# Side-chain swaps in a nanobody designed against HigA

The target was a HigA family addiction module antidote protein, a bacterial antitoxin, from Oceanospirillaceae. The binding site was a largely helical surface on which aromatic and aliphatic side chains lay among charged ones. The binder was a nanobody of 118 residues.

Target sequence: MKSSLHLRKPEHPGRFLDRCYLKAMNINQSDLARELGISRRRINEIVNGQRAITADTALKLSYFFGTHPMIWLEKQQLWELYCVTRHRLR

Starting nanobody sequence: EVQLVESGGGLVQPGRSLTLSCAASGFTISDFRMGWYRQAPGKQRELVAAIEETYIEYADSVKGRFTISRDNAKNSIYLQMNSLRPEDTALYYCARILSVRGGTNYVWGQGTQVTVSS

Predicted structure:
């Protein structure tokens, strides 16, 4: 196995949302969906790493959680970069 | 368990510098907004500096004199305090800051005293 430490798999921003916000604060997906005005299905897909966090969703998260909106988008970009570079390492 | 432990406080003369340290355990500091607060006798606890990823915020009274930084490898944040003034005298607290609409959930350290006096 060649060393590719610079390309370690990042956490999907949706899983980060679940781990550090929803689980840490005991907020369920239905409650988040209601607060953000986003369907429960979309929230579930984000949390499970199946849906990207868009700029619109990042803004809604930032208002609800008091975060800088770019933290969500930067994590999303890192995830996408990893997926592209993973293909190149094969 | 989640813990924050401050260190580096002390007695210093006006105009001098001091570095505060905060070591976190039980969680990864790069996952959260982290900050320094201070409380002078008879006053409310106030934000001094906060860091969230690369985004940094300072209180107006310390801007240009204090610098917050983070070392992810040591799971620690720091506060470099330059050009100290007597009004900077306070108990300084490290905090993990997790906000929701209408409220903030803090994890606090126990504080480290900074006294600026001749």
């Amino acid at each position: 196995m060649k060393s590719s430490l610079h390309l370690r798999k990042p956490e999907h921003p949706g899983r980060f949302l679940d781990r550090c916000y929803l689980k840490a604060m005991n907020i369920n997906q239905s409650d988040l969906a209601r607060e953000l005005g986003i369907s429960r299905r979309r929230i579930n897909e984000i949390v499970n790493g199946q849906r990207a966090i868009t700029a619109d969703t990042a803004l809604k998260l930032s208002y609800f959680f008091g975060t800088h909106p770019m933290i969500w988008l930067e994590k999303q970009q890192l995830w996408e970069l990893y997926c592209v570079t993973r293909h190149r390492l094969r | 368990e989640v813990q924050l432990v401050e260190s580096g406080g002390g007695l210093v003369q006006p105009g001098r510098s001091l570095t505060l340290s905060c070591a976190a355990s039980g969680f990864t500091i790069s996952d959260f907004r982290m900050g320094w607060y201070r409380q002078a006798p008879g006053k409310q606890r106030e934000l001094v500096a906060a860091i969230e990823e690369t985004y940094i915020e300072y209180a107006d009274s310390v801007k240009g004199r204090f610098t917050i930084s983070r070392d992810n490898a040591k799971n620690s944040i720091y506060l470099q305090m330059n050009s100290l003034r007597p009004e900077d005298t306070a108990l300084y607290y490290c905090a993990r800051i997790l906000s929701v609409r209408g409220g903030t959930n803090y994890v606090w350290g126990q504080g480290t005293q900074v006294t600026v006096s001749s």

Numbering runs sequentially along each chain and follows no antibody scheme. Nothing was measured in the laboratory: every structure and outcome described here was computed.

At the start, all three complementarity-determining regions (CDRs) of the nanobody engaged the target. CDR1 met target residues F16, R19 and C20, and CDR2 lay along the target stretch from T67 to K75. CDR3 covered target Y21, M25, F64 and F65 and reached target E35. Each candidate carried one swap and was compared with its parent, the best design up to that point. Only a candidate that improved on the parent replaced it.

## S99F

The S99F variant showed greatly reduced predicted binding to the target. In the parent, this CDR3 serine only grazed target M25, F64, F65 and G66, yet with phenylalanine the nanobody could not be placed with confidence. The position probably had too little room for a ring, despite its hydrophobic neighbours.

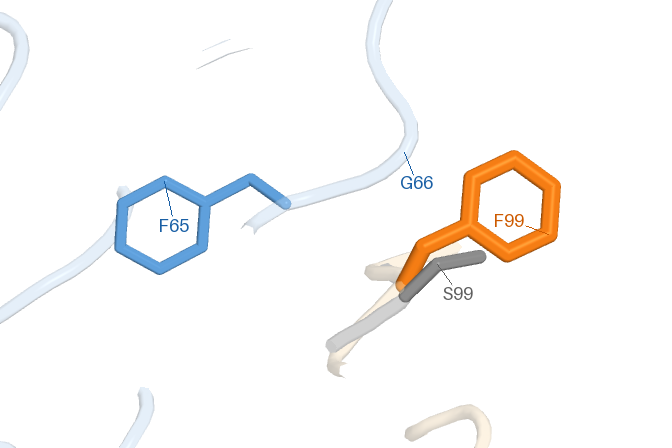
The S99F swap beside target F65 and G66, with the old side chain in gray, the new one in orange and target residues in blue. In every panel, a dashed line is a polar contact in that particular model; the text goes by what most predictions agree on, which may be fewer bonds.

## Y55N

In the Y55N variant, the modelled association with the target was far weaker than in the parent. The CDR2 tyrosine had rested against target H68, M70, I71 and E74 and formed a hydrogen bond to E74. Asparagine gave no reliable binding geometry, presumably because its short amide offered neither the surface of the ring nor the reach of the hydroxyl.

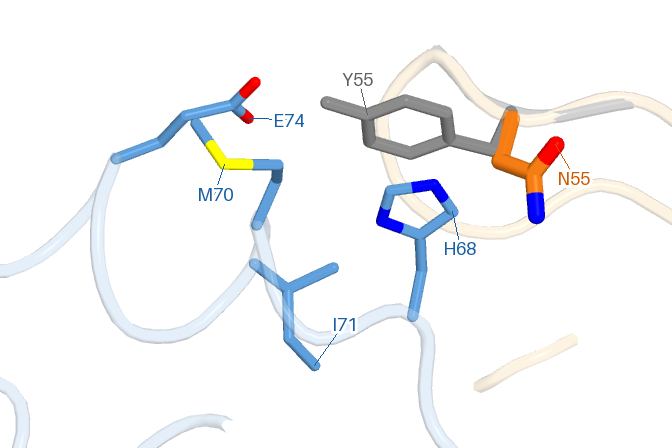
The Y55N variant laid onto the parent's pose, with target H68, M70, I71 and E74.

## F32Y

For the F32Y variant, the predicted affinity improved. Phenylalanine at this CDR1 position lay against target C20; tyrosine kept that contact and added a hydrogen bond to the C20 backbone. Gaining a polar interaction without giving up the ring was the likely benefit. This candidate became the parent.

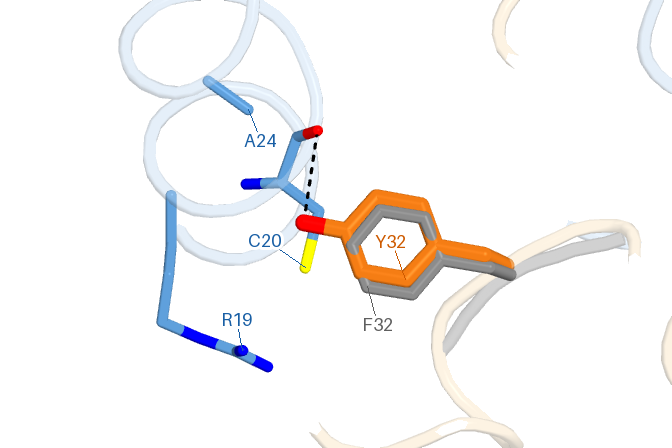
The F32Y swap beside target R19, C20 and A24.

## Y32V

The Y32V swap made the nanobody's computed hold on the target much looser. Tyrosine had supplied both packing and a backbone hydrogen bond at target C20, whereas the valine candidate had no dependable placement. A short, branched side chain probably could not span the gap that either aromatic ring had filled.

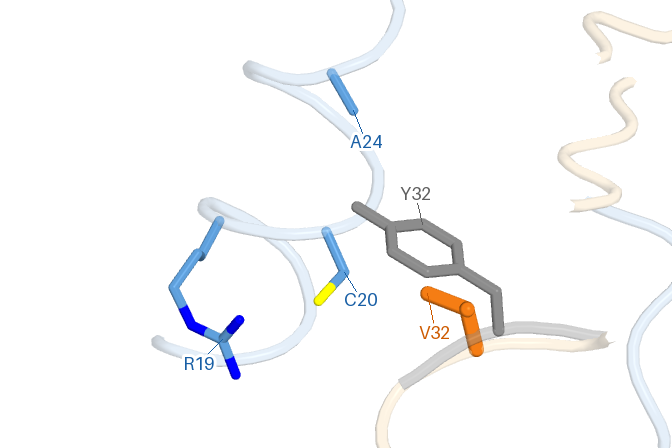
The Y32V swap with target R19, C20 and A24.

## Y55F

The Y55F swap was predicted to leave the nanobody less able to bind the target. The ring still sat against target H68, M70, I71 and E74, but the hydrogen bond to E74 went with the hydroxyl. Elsewhere, binder Y32 lost its hydrogen bond to target C20, and binder R101 its salt bridge to target E35. The penalty was milder than with asparagine, suggesting that ring and hydroxyl both contributed.

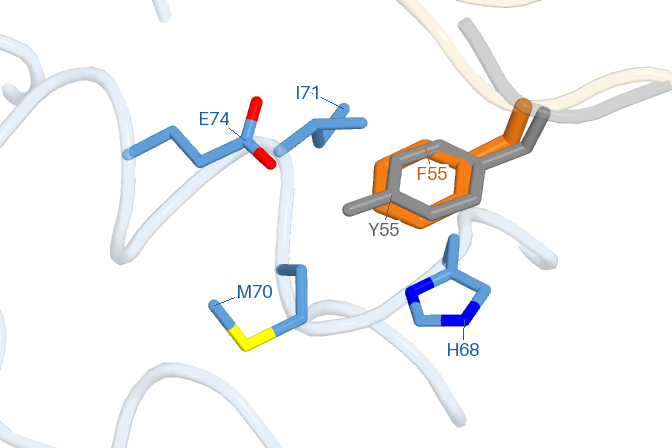
The Y55F swap among target H68, M70, I71 and E74.

## R101P

The R101P variant showed reduced binding in the prediction. The CDR3 arginine had formed a salt bridge with target E35 and a hydrogen bond to its backbone, while engaging target F64 through packing and a hydrogen bond between main chains. Proline, which has neither a charge nor a backbone amide hydrogen, retained only the F64 packing. The missing polar links plausibly explained the decline.

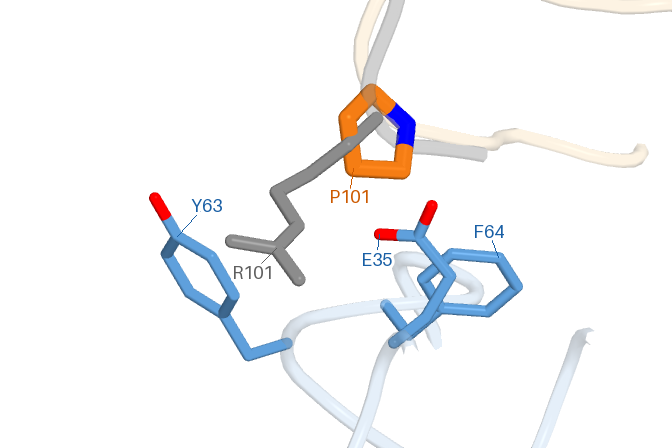
The R101P swap near target E35, Y63 and F64.

## D31P

In the D31P variant, the predicted interaction was much weaker than in the parent. The CDR1 aspartate had paired with the positive charge of target R19 and nestled against target F16 and C20. With proline, no convincing complex emerged. Loss of the charge, a constrained loop backbone, or both could have been responsible.

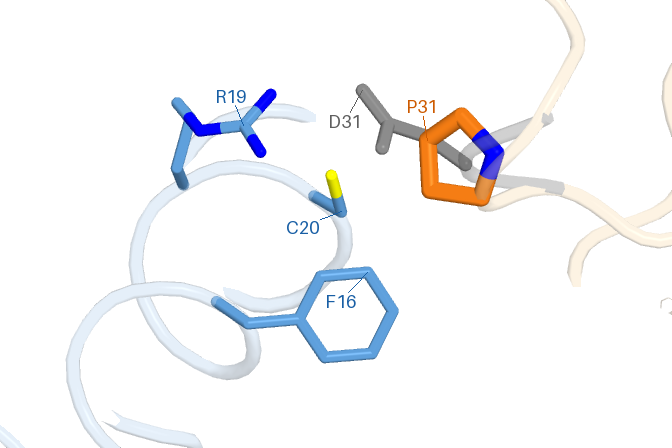
The binder's D31P swap beside target F16, R19 and C20.

## E52L

The E52L swap loosened the modelled grip on the target considerably. This CDR2 glutamate had lain along target T67, H68 and I71 and formed a hydrogen bond to the H68 backbone. The leucine candidate could not be positioned reliably. Leucine offers hydrophobic surface but no side-chain hydrogen bonding, so packing alone seemed insufficient here.

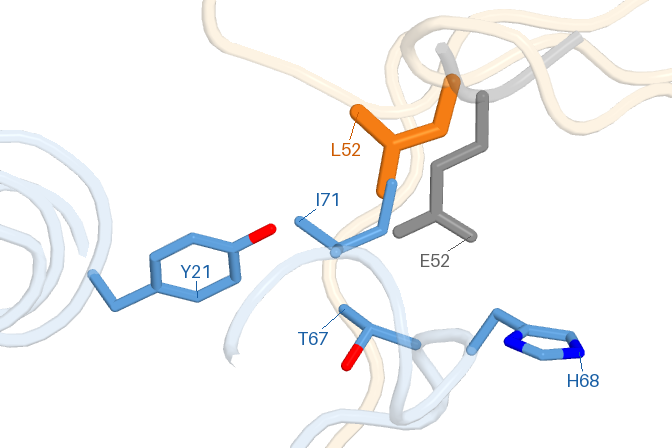
The E52L swap with target Y21, T67, H68 and I71.

## N105I

The N105I swap was expected to leave the nanobody far less able to bind. The CDR3 asparagine had made only glancing contact with target M25, yet isoleucine left the binding mode uncertain. The contacts did not explain so large an effect; a change in loop conformation was one possibility.

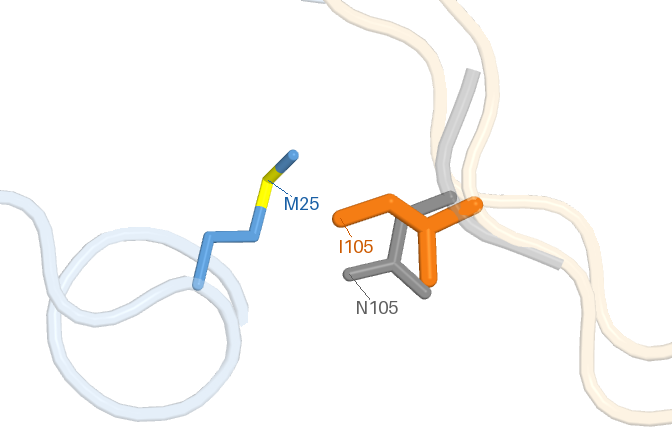
The N105I swap near target M25.

## E52T

The E52T variant showed sharply reduced computed binding. Whereas glutamate had touched target T67 and I71 and bonded to the H68 backbone, threonine yielded no trustworthy arrangement of the two proteins. Its hydroxyl can form hydrogen bonds, but probably sat too close to the binder's main chain to replace the carboxylate.

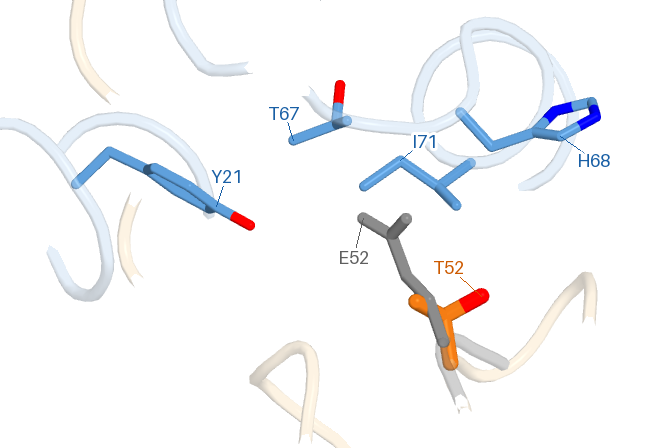
The E52T variant laid onto the parent's pose, with target Y21, T67, H68 and I71.

## R101Y

In the R101Y variant, the modelled association was far weaker than in the parent. Arginine had tied CDR3 to target E35 and F64, and with tyrosine the nanobody had no well-defined position on the target. Tyrosine could not form the salt bridge, but neither could proline, which cost less. The bulky, rigid ring may therefore have been an added obstacle.

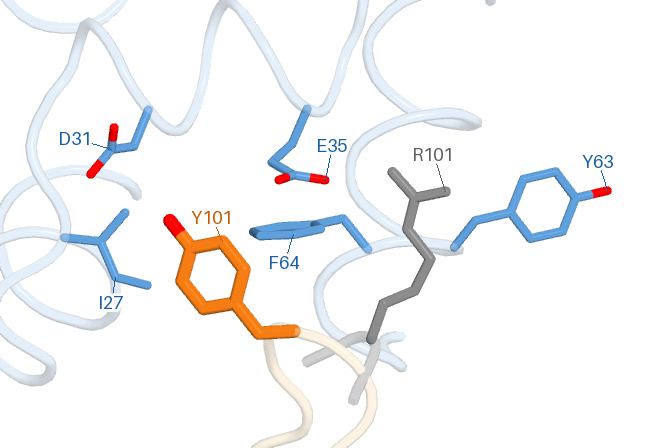
The R101Y swap with the target's I27, D31, E35, Y63 and F64.

## Y55W

For the Y55W variant, the predicted affinity declined steeply. Tyrosine had fitted against target H68, M70 and I71 and bonded to E74, whereas tryptophan produced no credible complex. Aromatic character alone was apparently not enough: the larger indole may have fitted poorly on a surface that accepted the single rings of tyrosine and phenylalanine.

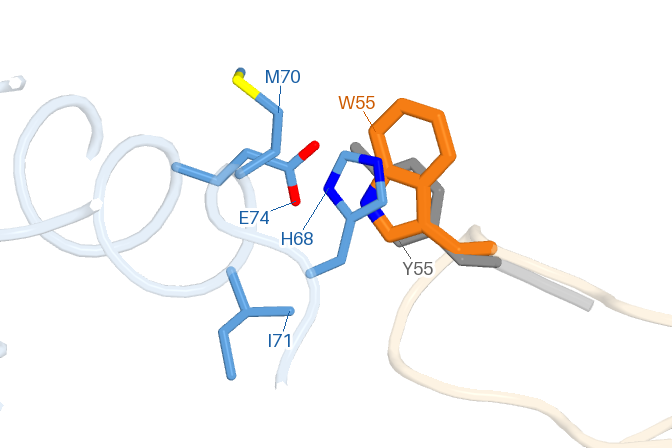
The Y55W swap among target H68, M70, I71 and E74.

## V100K

The V100K swap tightened the nanobody's predicted hold on the target. Valine at this CDR3 position touched target M25 and F65; lysine kept both contacts and extended to target F64. No new salt bridge appeared, so the gain probably came from the long aliphatic stem of lysine. Binder Y32 lost its hydrogen bond to the target C20 backbone, indicating that this bond was dispensable in the new setting. The candidate, carrying F32Y and V100K, became the parent.

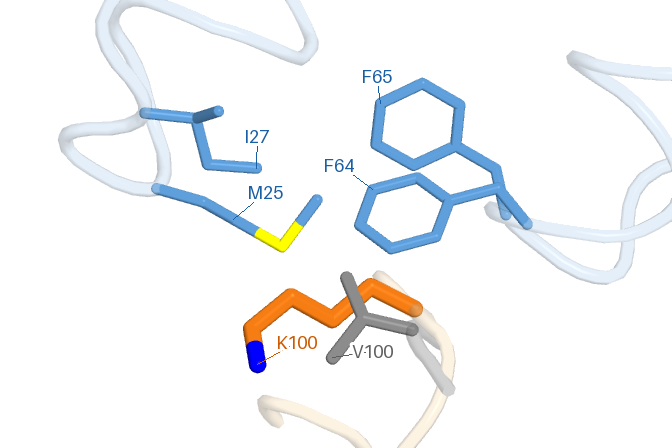
The V100K swap beside target M25, I27, F64 and F65.

## E52D

The E52D swap was predicted to leave the nanobody much less able to bind. Glutamate had contacted target T67 and I71 and bonded to the H68 backbone, but aspartate made no consistent contact. Binder E53 also lost its contacts with target I71 and K75, and binder Y55 parted from target M70; new packing between binder N105 and target M25 did not compensate. Because the charge was unchanged, the result pointed to the importance of glutamate's length.

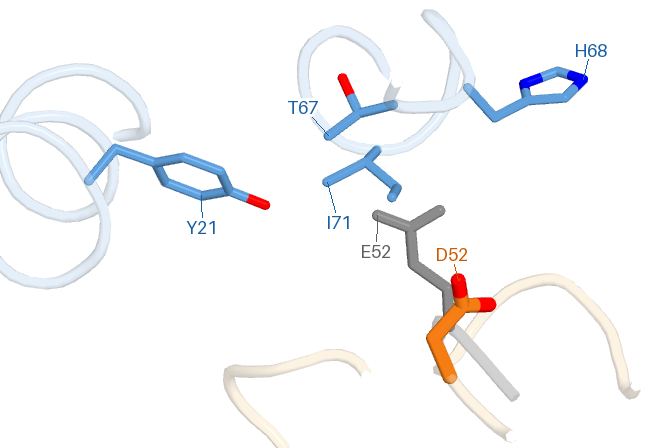
The E52D swap with target Y21, T67, H68 and I71.

## R101A

The R101A variant showed reduced modelled binding. Alanine preserved the packing and main-chain hydrogen bond with target F64, but gave up the salt bridge to target E35 and the contact with target Y63. Since the decline occurred with the backbone link intact, the arginine side chain appeared to matter in its own right.

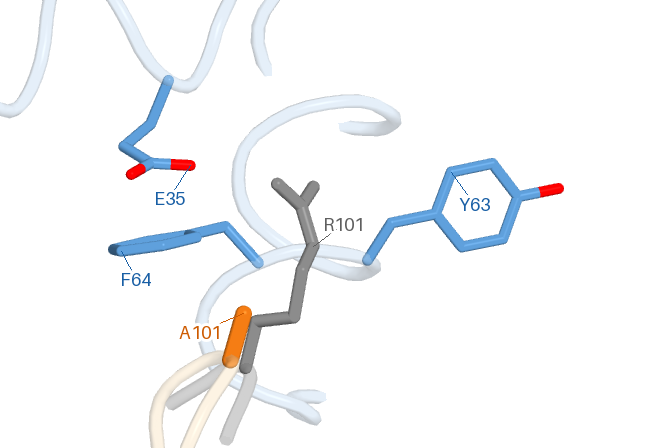
The R101A swap near target E35, Y63 and F64.

## E53S

In the E53S variant, the predicted interaction was stronger than in the parent. The CDR2 glutamate had leaned on target I71 and formed a salt bridge with target K75; serine exchanged both for a hydrogen bond to target E74. A small, neutral donor may have suited the neighbourhood of acidic E74 better than another carboxylate, although the contacts alone did not establish why the exchange paid off. The swap was kept.

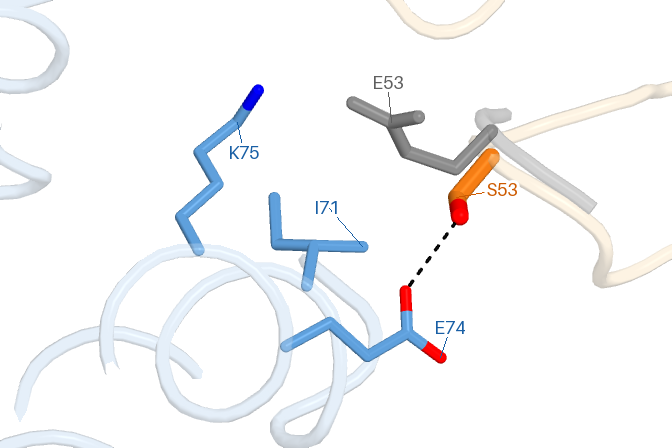
The E53S swap beside target I71, E74 and K75.

## The design carrying F32Y, E53S and V100K

The best design combined F32Y, E53S and V100K, one swap in each CDR. It was predicted to bind far better than the starting nanobody, and its interface was modelled with confidence.

Final nanobody sequence: EVQLVESGGGLVQPGRSLTLSCAASGFTISDYRMGWYRQAPGKQRELVAAIESTYIEYADSVKGRFTISRDNAKNSIYLQMNSLRPEDTALYYCARILSKRGGTNYVWGQGTQVTVSS

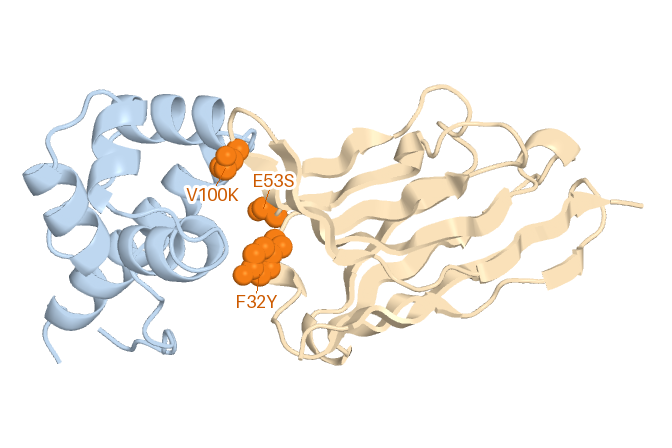
The whole final complex, with the target in pale blue, the binder in pale orange and the side chains changed by F32Y, E53S and V100K as orange spheres.

## What the predictions favored at this site

In CDR1, the predictions favored D31, whose carboxylate paired with target R19, and an aromatic ring at position 32 against target C20. Tyrosine was preferred there, although its hydrogen bond was absent from the final complex.

In CDR2, they favored the full length of E52, which reached the backbone of target H68, and a small hydrogen-bonding residue at position 53. Position 55 was best served by tyrosine, with its ring against target H68 and M70 and its hydroxyl bonded to target E74.

In CDR3, the favored design covered target Y21 and M25 with L98, which was never varied, and target M25, F64 and F65 with the long side chain of K100. Binder R101 joined a salt bridge to target E35 with a main-chain hydrogen bond to target F64.

The predictions argued against shortening binder E52 or making it hydrophobic, resizing Y55 or removing its hydroxyl, and giving up the charge of R101. They also disfavored proline at binder position 31 and valine at 32. Even residues with little direct contact were sensitive, making phenylalanine at binder position 99 and isoleucine at 105 further swaps to avoid.